# Redesigning a nanobody against a DUF1491 protein

The surface this nanobody covers is a patch of beta strands, flanked by loops and helices, on a DUF1491 domain-containing protein from Alphaproteobacteria. It mixes exposed hydrophobic side chains with charged ones. All structures and changes in binding described here are computer predictions rather than laboratory measurements.

Target sequence: MEDILKSELIIKSVTRIAQREGVPIFILKKGDFDSGIILIKIDLLNGKGRLLRRNLSYSLDKDMSFVEFIKLHDSTELVYSDLNKLVENEVRIDPDIWVVEIEDKKGRNFFEYT

Starting nanobody sequence: QVQLQESGGGLVQAGGSLRLSCAASGTLDGILRMGWYRQAPGKERELVASILSSGRTLYADSVKGRFTISRDNAKNTVYLQMNSLKPEDTAVYYCAVKKLGPIRPGLTEIYWGQGTQVTVSS

Predicted starting complex, target first:
Amino acid sequence: MEDILKSELIIKSVTRIAQREGVPIFILKKGDFDSGIILIKIDLLNGKGRLLRRNLSYSLDKDMSFVEFIKLHDSTELVYSDLNKLVENEVRIDPDIWVVEIEDKKGRNFFEYT
Amino acid sequence: QVQLQESGGGLVQAGGSLRLSCAASGTLDGILRMGWYRQAPGKERELVASILSSGRTLYADSVKGRFTISRDNAKNTVYLQMNSLKPEDTAVYYCAVKKLGPIRPGLTEIYWGQGTQVTVSS
Repeated sequence: MEDILKSELIIKSVTRIAQREGVPIFILKKGDFDSGIILIKIDLLNGKGRLLRRNLSYSLDKDMSFVEFIKLHDSTELVYSDLNKLVENEVRIDPDIWVVEIEDKKGRNFFEYT
Repeated sequence: QVQLQESGGGLVQAGGSLRLSCAASGTLDGILRMGWYRQAPGKERELVASILSSGRTLYADSVKGRFTISRDNAKNTVYLQMNSLKPEDTAVYYCAVKKLGPIRPGLTEIYWGQGTQVTVSS
């Protein structure tokens, strides 16, 4: 219905933005090229991190698609072992999911600009 | 599994230099980056310097121009050359390796050394 950028192109664009700011970004697992959901792991560089899922949602009121980010944990941040458990569960449920990791002590979601 | 062996810490006067070494052994495929963190009493551990598998280096703002990270691929060893040391650099320094998990896609593991004390006296 609406034009939606392919997931691979979104990830390529975000990678260029992160690289320009000196922020490392890793593709840990490729997903469906066109429409794979993007799981975003943010390493806070202190042994802890955050996990977000980038969803495409639909608003009936506005008759349009929009991007939504869902934090997958209640706490502000998690140690790596707990984050890995969450990532493993997401990949098991949806094998077509992308897993991308950003290393940023500020905790920025570089996918927000997409 | 990755084992990390650190050396080179100690006591030094402000303005002096130290060189830290970290030798990695074990299962070394899938390394994404190696680096150095530090932790001062009462503070959170922070990344000081890293070297990515591509060879690109990254530094905390507080150490840029004074610290240099390098890697000897033949020895699987990373070095941190610390020049112009300040009392604010006093901390326990930890070597760290981030790698892909060996079996499950999408997972990473981080391995830590035991730490080496660096004390910079004024």

Residues are numbered sequentially along each chain, without an antibody numbering scheme. Every change is made in the nanobody, and each variant is compared with the parent sequence, meaning the best design so far.

1. Q: What does Leu52Ala do? Leu52, in CDR2, rests against the target's Pro24 and Phe26.

A: The modelled interface deteriorates sharply, and the nanobody can no longer be placed on the target with confidence. Alanine keeps only a methyl group of leucine's side chain, probably too little to cover these two nonpolar rings.

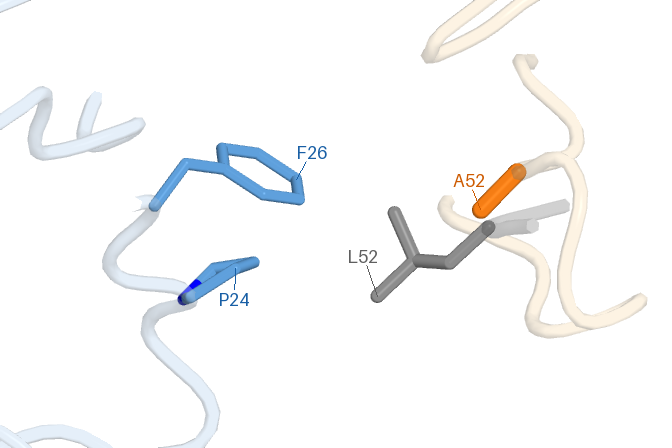
Leu52Ala near the target's Pro24 and Phe26, with the old side chain gray, the new one orange and target residues blue. These views use one predicted model apiece and draw its polar contacts as dashes; only those that persist from model to model count as bonds in the text.

2. Q: How does Arg56His fare? This CDR2 arginine only grazes the target's Gln19 and Gly22.

A: It comes out behind in the prediction. His56 makes no consistent contact with the target, although the nanobody's Thr108 gains a hydrogen bond to target Tyr80. Arginine's long reach may be useful at this edge of the site, even where the contact is light.

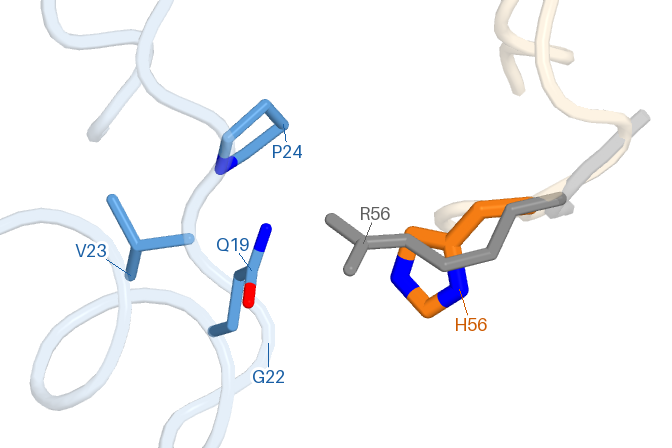
Arg56His with the target's Gln19, Gly22, Val23 and Pro24.

3. Q: Leu32, in CDR1, lies against the target's Phe26. What happens with Leu32Phe?

A: The change is expected to hurt badly, and no reliable binding arrangement emerges. Aromatic rings often pair well, but that takes room and the right angle. A rigid ring may not fit the space that leucine occupies.

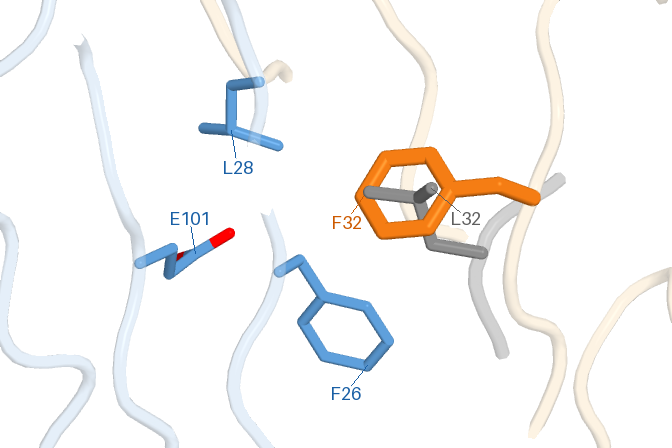
Leu32Phe beside the target's Phe26, Leu28 and Glu101.

4. Q: And Leu32Tyr, at the same contact with target Phe26?

A: This variant also falls far behind in the prediction, with its placement on the target uncertain. Tyrosine has phenylalanine's bulk plus a hydroxyl that needs water or a bonding partner, so it may face the same difficulty of fit.

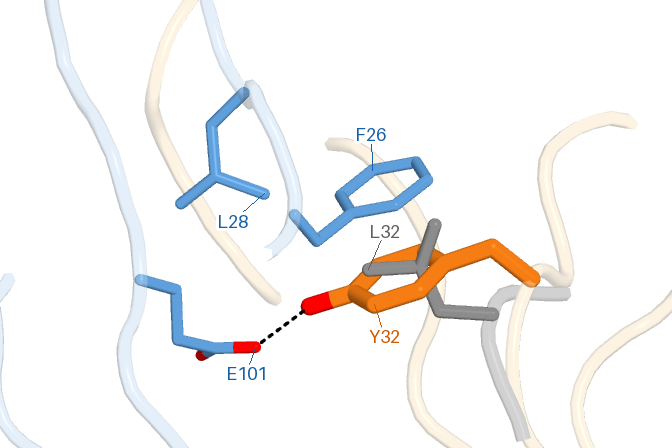
Leu32Tyr alongside the target's Phe26, Leu28 and Glu101.

5. Q: What comes of Leu52Thr, replacing the leucine that covers target Pro24 and Phe26?

A: The modelled interface deteriorates greatly, leaving no dependable picture of the complex. Threonine is larger than alanine, but still short and partly polar. Together, the two results suggest that position 52 needs a hydrophobic side chain with leucine's reach.

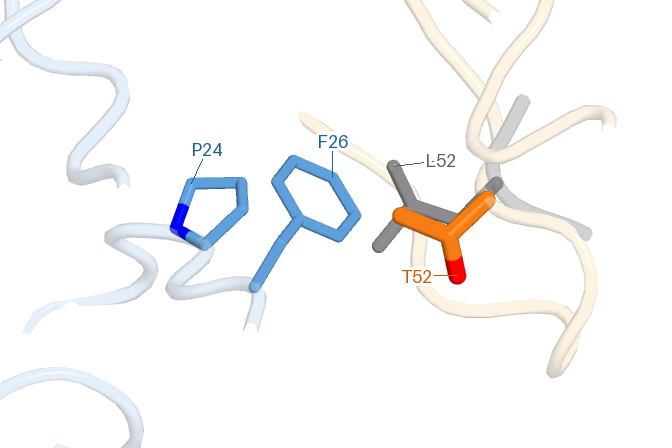
Leu52Thr next to the target's Pro24 and Phe26.

6. Q: Leu58, also in CDR2, leans on the target's Pro24. What is the effect of Leu58Gln?

A: The prediction is essentially unchanged, and the parent sequence stays. Gln58 still meets Pro24, while a backbone hydrogen bond appears between the nanobody's Gly106 and target Leu28. Position 58 seems to tolerate a polar tip, perhaps because the tip can stay in water.

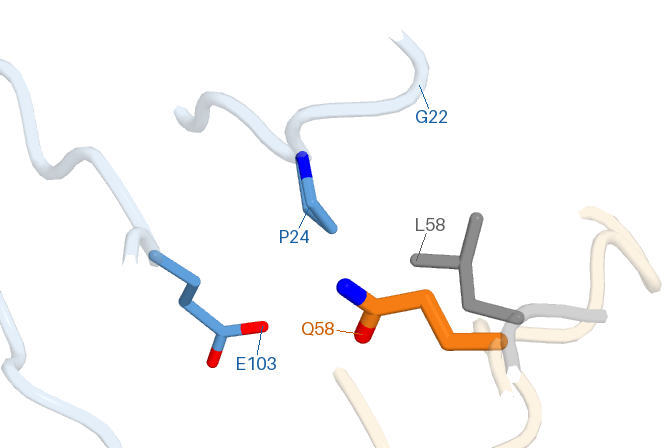
Leu58Gln with the target's Gly22, Pro24 and Glu103.

7. Q: What about Lys98Tyr? Lys98, in CDR3, forms salt bridges with the target's Asp43, Glu101 and Glu103.

A: It comes out far behind in the prediction, with no convincing docked arrangement. These acidic residues sit together on the target's strands, where lysine offers them a positive charge. A neutral, bulky tyrosine probably leaves that cluster covered but uncompensated.

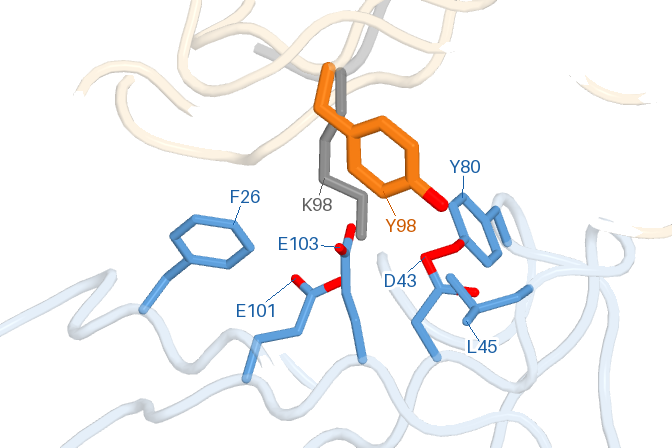
Lys98Tyr laid onto the parent's pose, with the target's Phe26, Asp43, Leu45, Tyr80, Glu101 and Glu103.

8. Q: How does Leu32Thr affect the design, given leucine's contact with target Phe26?

A: It is expected to hurt a great deal, and the position of the nanobody again becomes uncertain. Threonine probably offers the ring too little nonpolar surface. With both larger and smaller replacements losing ground, leucine's particular size and shape appear to matter.

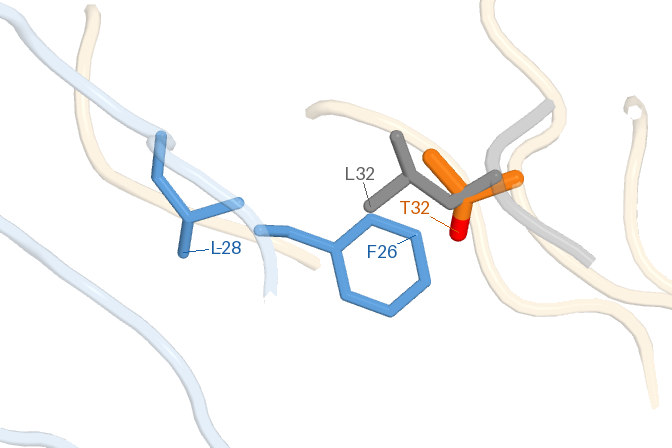
Leu32Thr near the target's Phe26 and Leu28.

9. Q: Leu107, in CDR3, nestles against Asn84, Val87 and Glu88 on a target helix. What does Leu107Phe bring?

A: The modelled interface deteriorates. Phe107 keeps Asn84 and Glu88 but loses Val87, and the nanobody's Thr108 picks up a hydrogen bond to target Tyr80. A flat ring may follow the helix surface less closely than branched leucine, missing its most hydrophobic partner there.

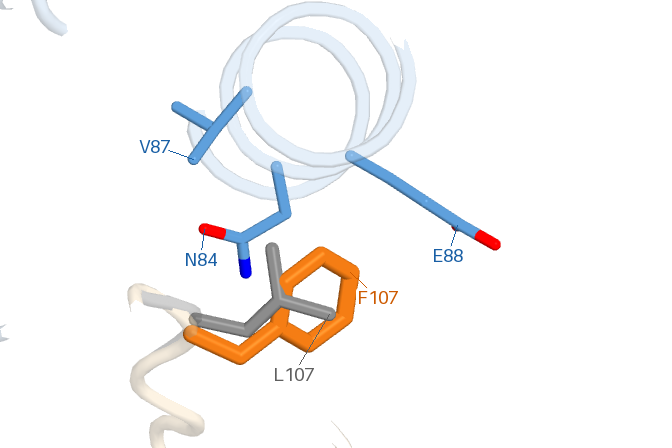
Leu107Phe against the target's Asn84, Val87 and Glu88.

10. Q: What follows from Leu58Val, which shortens the side chain resting on target Pro24?

A: It comes out ahead in the prediction and becomes the parent sequence. Val58 keeps the Pro24 contact. Elsewhere, the nanobody's Arg33 stops packing against target Glu103 but retains its salt bridge, and Thr108 gains a hydrogen bond to target Tyr80. That bond also appeared in variants that fell behind, so it is a weak explanation. Compact, strand-favoring valine may simply suit the local backbone.

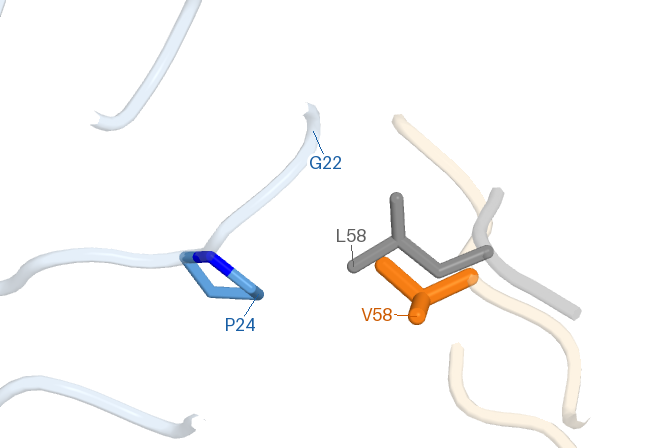
Leu58Val beside the target's Gly22 and Pro24.

11. Q: Arg33, in CDR1, has a salt bridge to the target's Glu103. What happens with Arg33Leu?

A: The variant comes out about level in the prediction and is not kept. Leu33 trades the salt bridge for contact with target Phe26. The nanobody's Gly106 gains a backbone hydrogen bond to target Leu28, while Thr108 loses hydrogen bonds to target Tyr80 and Glu101. The gains and losses may cancel, or the salt bridge may contribute little.

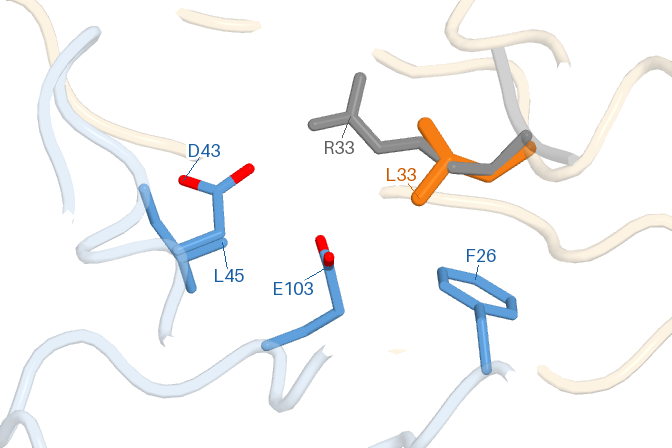
Arg33Leu with the target's Phe26, Asp43, Leu45 and Glu103.

12. Q: What does Arg33Ser do in place of that same salt bridge to target Glu103?

A: The modelled interface improves, and Ser33 joins Val58 in the parent sequence. Serine only brushes Glu103, so new contacts do not explain the gain. With the nanobody's Lys98 already serving the acidic cluster, arginine's charge may be redundant, and a small residue may ease crowding in a way leucine does not.

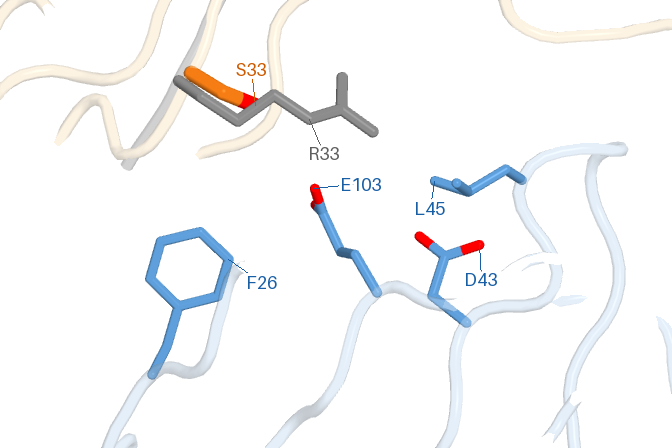
Arg33Ser with the target's Phe26, Asp43, Leu45 and Glu103.

13. Q: Arg104, in CDR3, lies along the target's Glu88 and forms a salt bridge with it. How does Arg104Val fare?

A: The change is expected to help and is carried forward with Val58 and Ser33. Val104 still touches Glu88, without the charge pairing, and the nanobody's Thr108 loses its hydrogen bonds to target Tyr80 and Glu101. The contacts alone do not account for the improvement. Possibly valine steadies the loop, while a salt bridge competing with water was worth little.

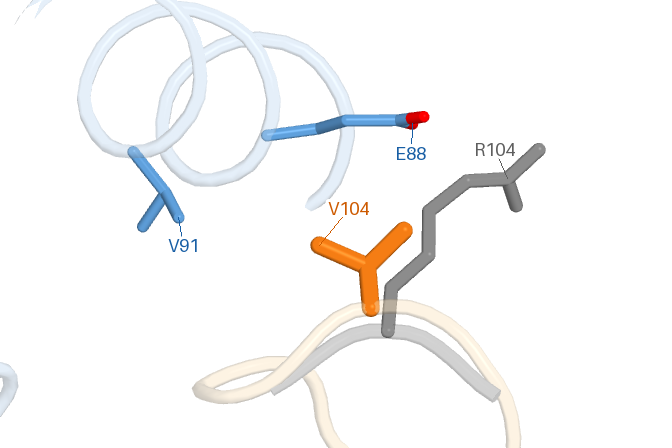
Arg104Val near the target's Glu88 and Val91.

14. Q: What does Lys98Tyr do in the updated parent sequence, where lysine still pairs with target Asp43, Glu101 and Glu103?

A: Once more the variant lands far behind in the prediction, without a trustworthy placement. Unlike the charges at positions 33 and 104, this one appears hard to spare, probably because it sits amid a cluster of acids.

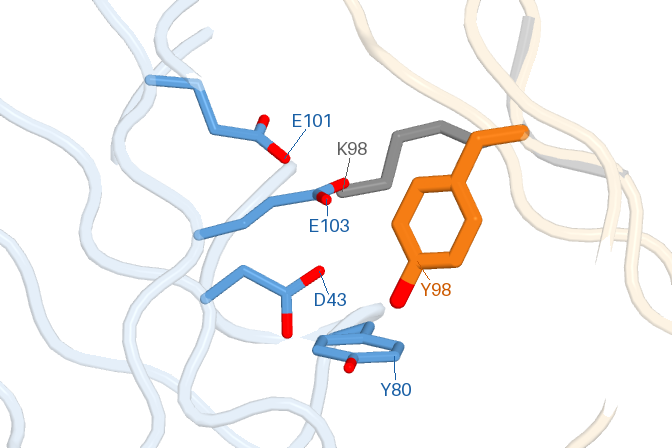
Lys98Tyr laid onto the parent's pose, with the target's Asp43, Tyr80, Glu101 and Glu103.

15. Q: And Leu52Ala in this background, where Leu52 rests on the target's Pro24?

A: The modelled interface deteriorates severely. This time the contacts can be read: Ala52 touches target Phe26 instead of Pro24. The nanobody's Lys98 gains packing against target Glu101, and its Glu44 loses a salt bridge to target Lys48. These shifts suggest that leucine helps set how the whole nanobody sits.

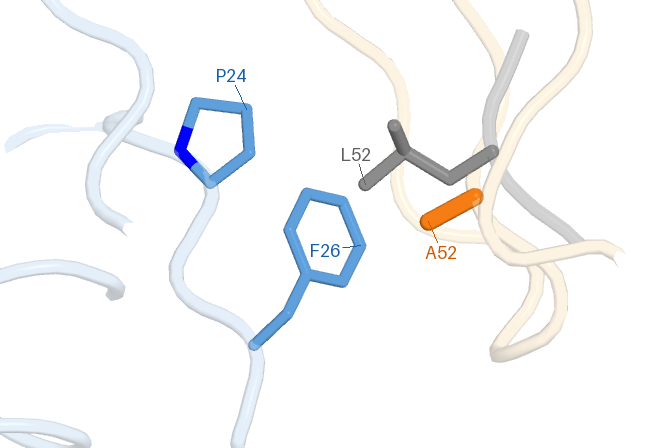
Leu52Ala in the updated parent, beside the target's Pro24 and Phe26.

16. Q: What is the result of Lys98Pro, replacing the partner of target Asp43, Glu101 and Glu103?

A: It is expected to hurt heavily, and no credible complex is found. Proline removes the charge and may also distort the base of CDR3. Since the very different tyrosine is costly too, the missing positive charge is the simplest shared explanation.

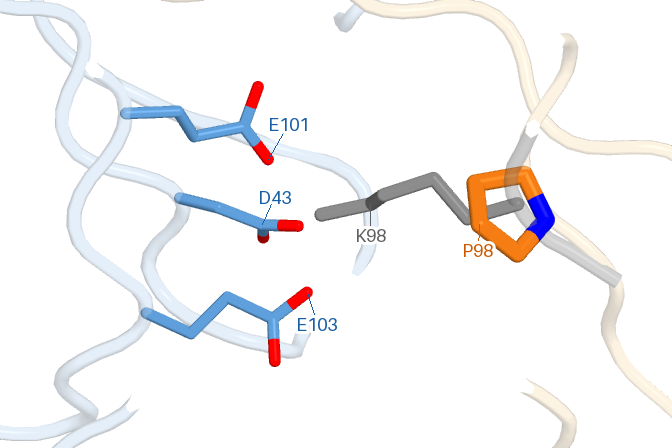
Lys98Pro laid onto the parent's pose, with the target's Asp43, Glu101 and Glu103.

17. Q: How does Leu32Phe behave in the current parent sequence, where Leu32 still lies against target Phe26?

A: It comes out behind in the prediction, though by less than before. Phe32 touches both Phe26 and Leu28 on the target. The nanobody's Thr108 loses its own contact with Leu28 and gains a hydrogen bond to target Glu101, while Val104 reaches target Val91. The ring may be nudging CDR3 aside, so the extra contacts need not mean a better fit.

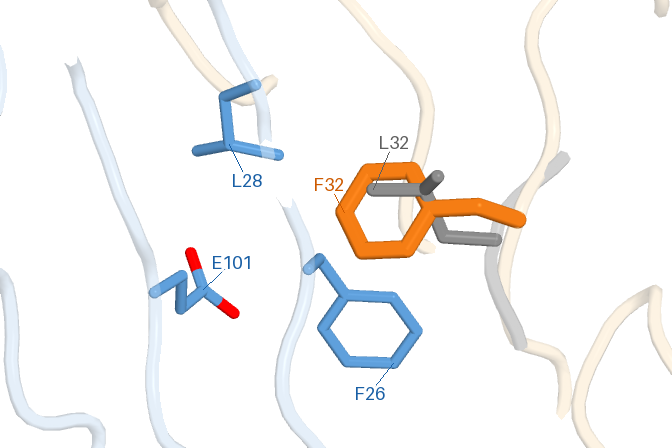
Leu32Phe in the updated parent, with the target's Phe26, Leu28 and Glu101.

The best design combines Arg33Ser, Leu58Val and Arg104Val. It comes out far ahead of the starting nanobody in the prediction, and its interface is modelled with confidence.

Final nanobody sequence: QVQLQESGGGLVQAGGSLRLSCAASGTLDGILSMGWYRQAPGKERELVASILSSGRTVYADSVKGRFTISRDNAKNTVYLQMNSLKPEDTAVYYCAVKKLGPIVPGLTEIYWGQGTQVTVSS

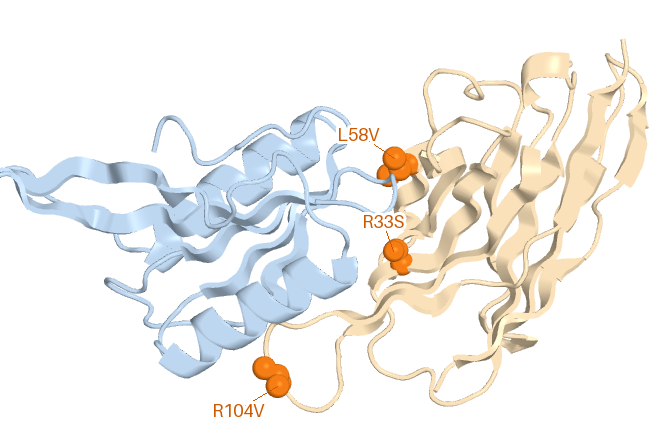
The whole final complex, with the target pale blue, the nanobody pale orange and the side chains that differ from the start as orange spheres.

So what does this target want from a binder? The predictions favor a positive charge at nanobody position 98, where lysine meets target Asp43, Glu101 and Glu103. They also favor leucine at position 32 against target Phe26, at 52 against Pro24, and at 107 against the helix bearing Asn84, Val87 and Glu88.

Other nanobody contacts persist in the final model, although no variant tests them. Tyr37 and Leu47 cover target Leu45, and Glu44 bonds to target Asn46 and Lys48, despite the like-charged Glu77 nearby. In CDR3, Leu100 meets target Leu28, Pro105 meets Lys29 and Ile110 meets Tyr80, while Thr108 rests on Leu28 and hydrogen-bonds to Lys41 and Asn84.

Around these contacts, the predictions favor compact residues: serine at 33 and valine at 58 and 104. Arginine is preferred to histidine at 56, near target Gln19. The changes they argue against are removing the charge at 98, shortening the leucines at 32 or 52, and putting aromatic rings at 32 or 107. A salt bridge need not be kept for its own sake, since the modelled interface improves when those at positions 33 and 104 give way to small side chains.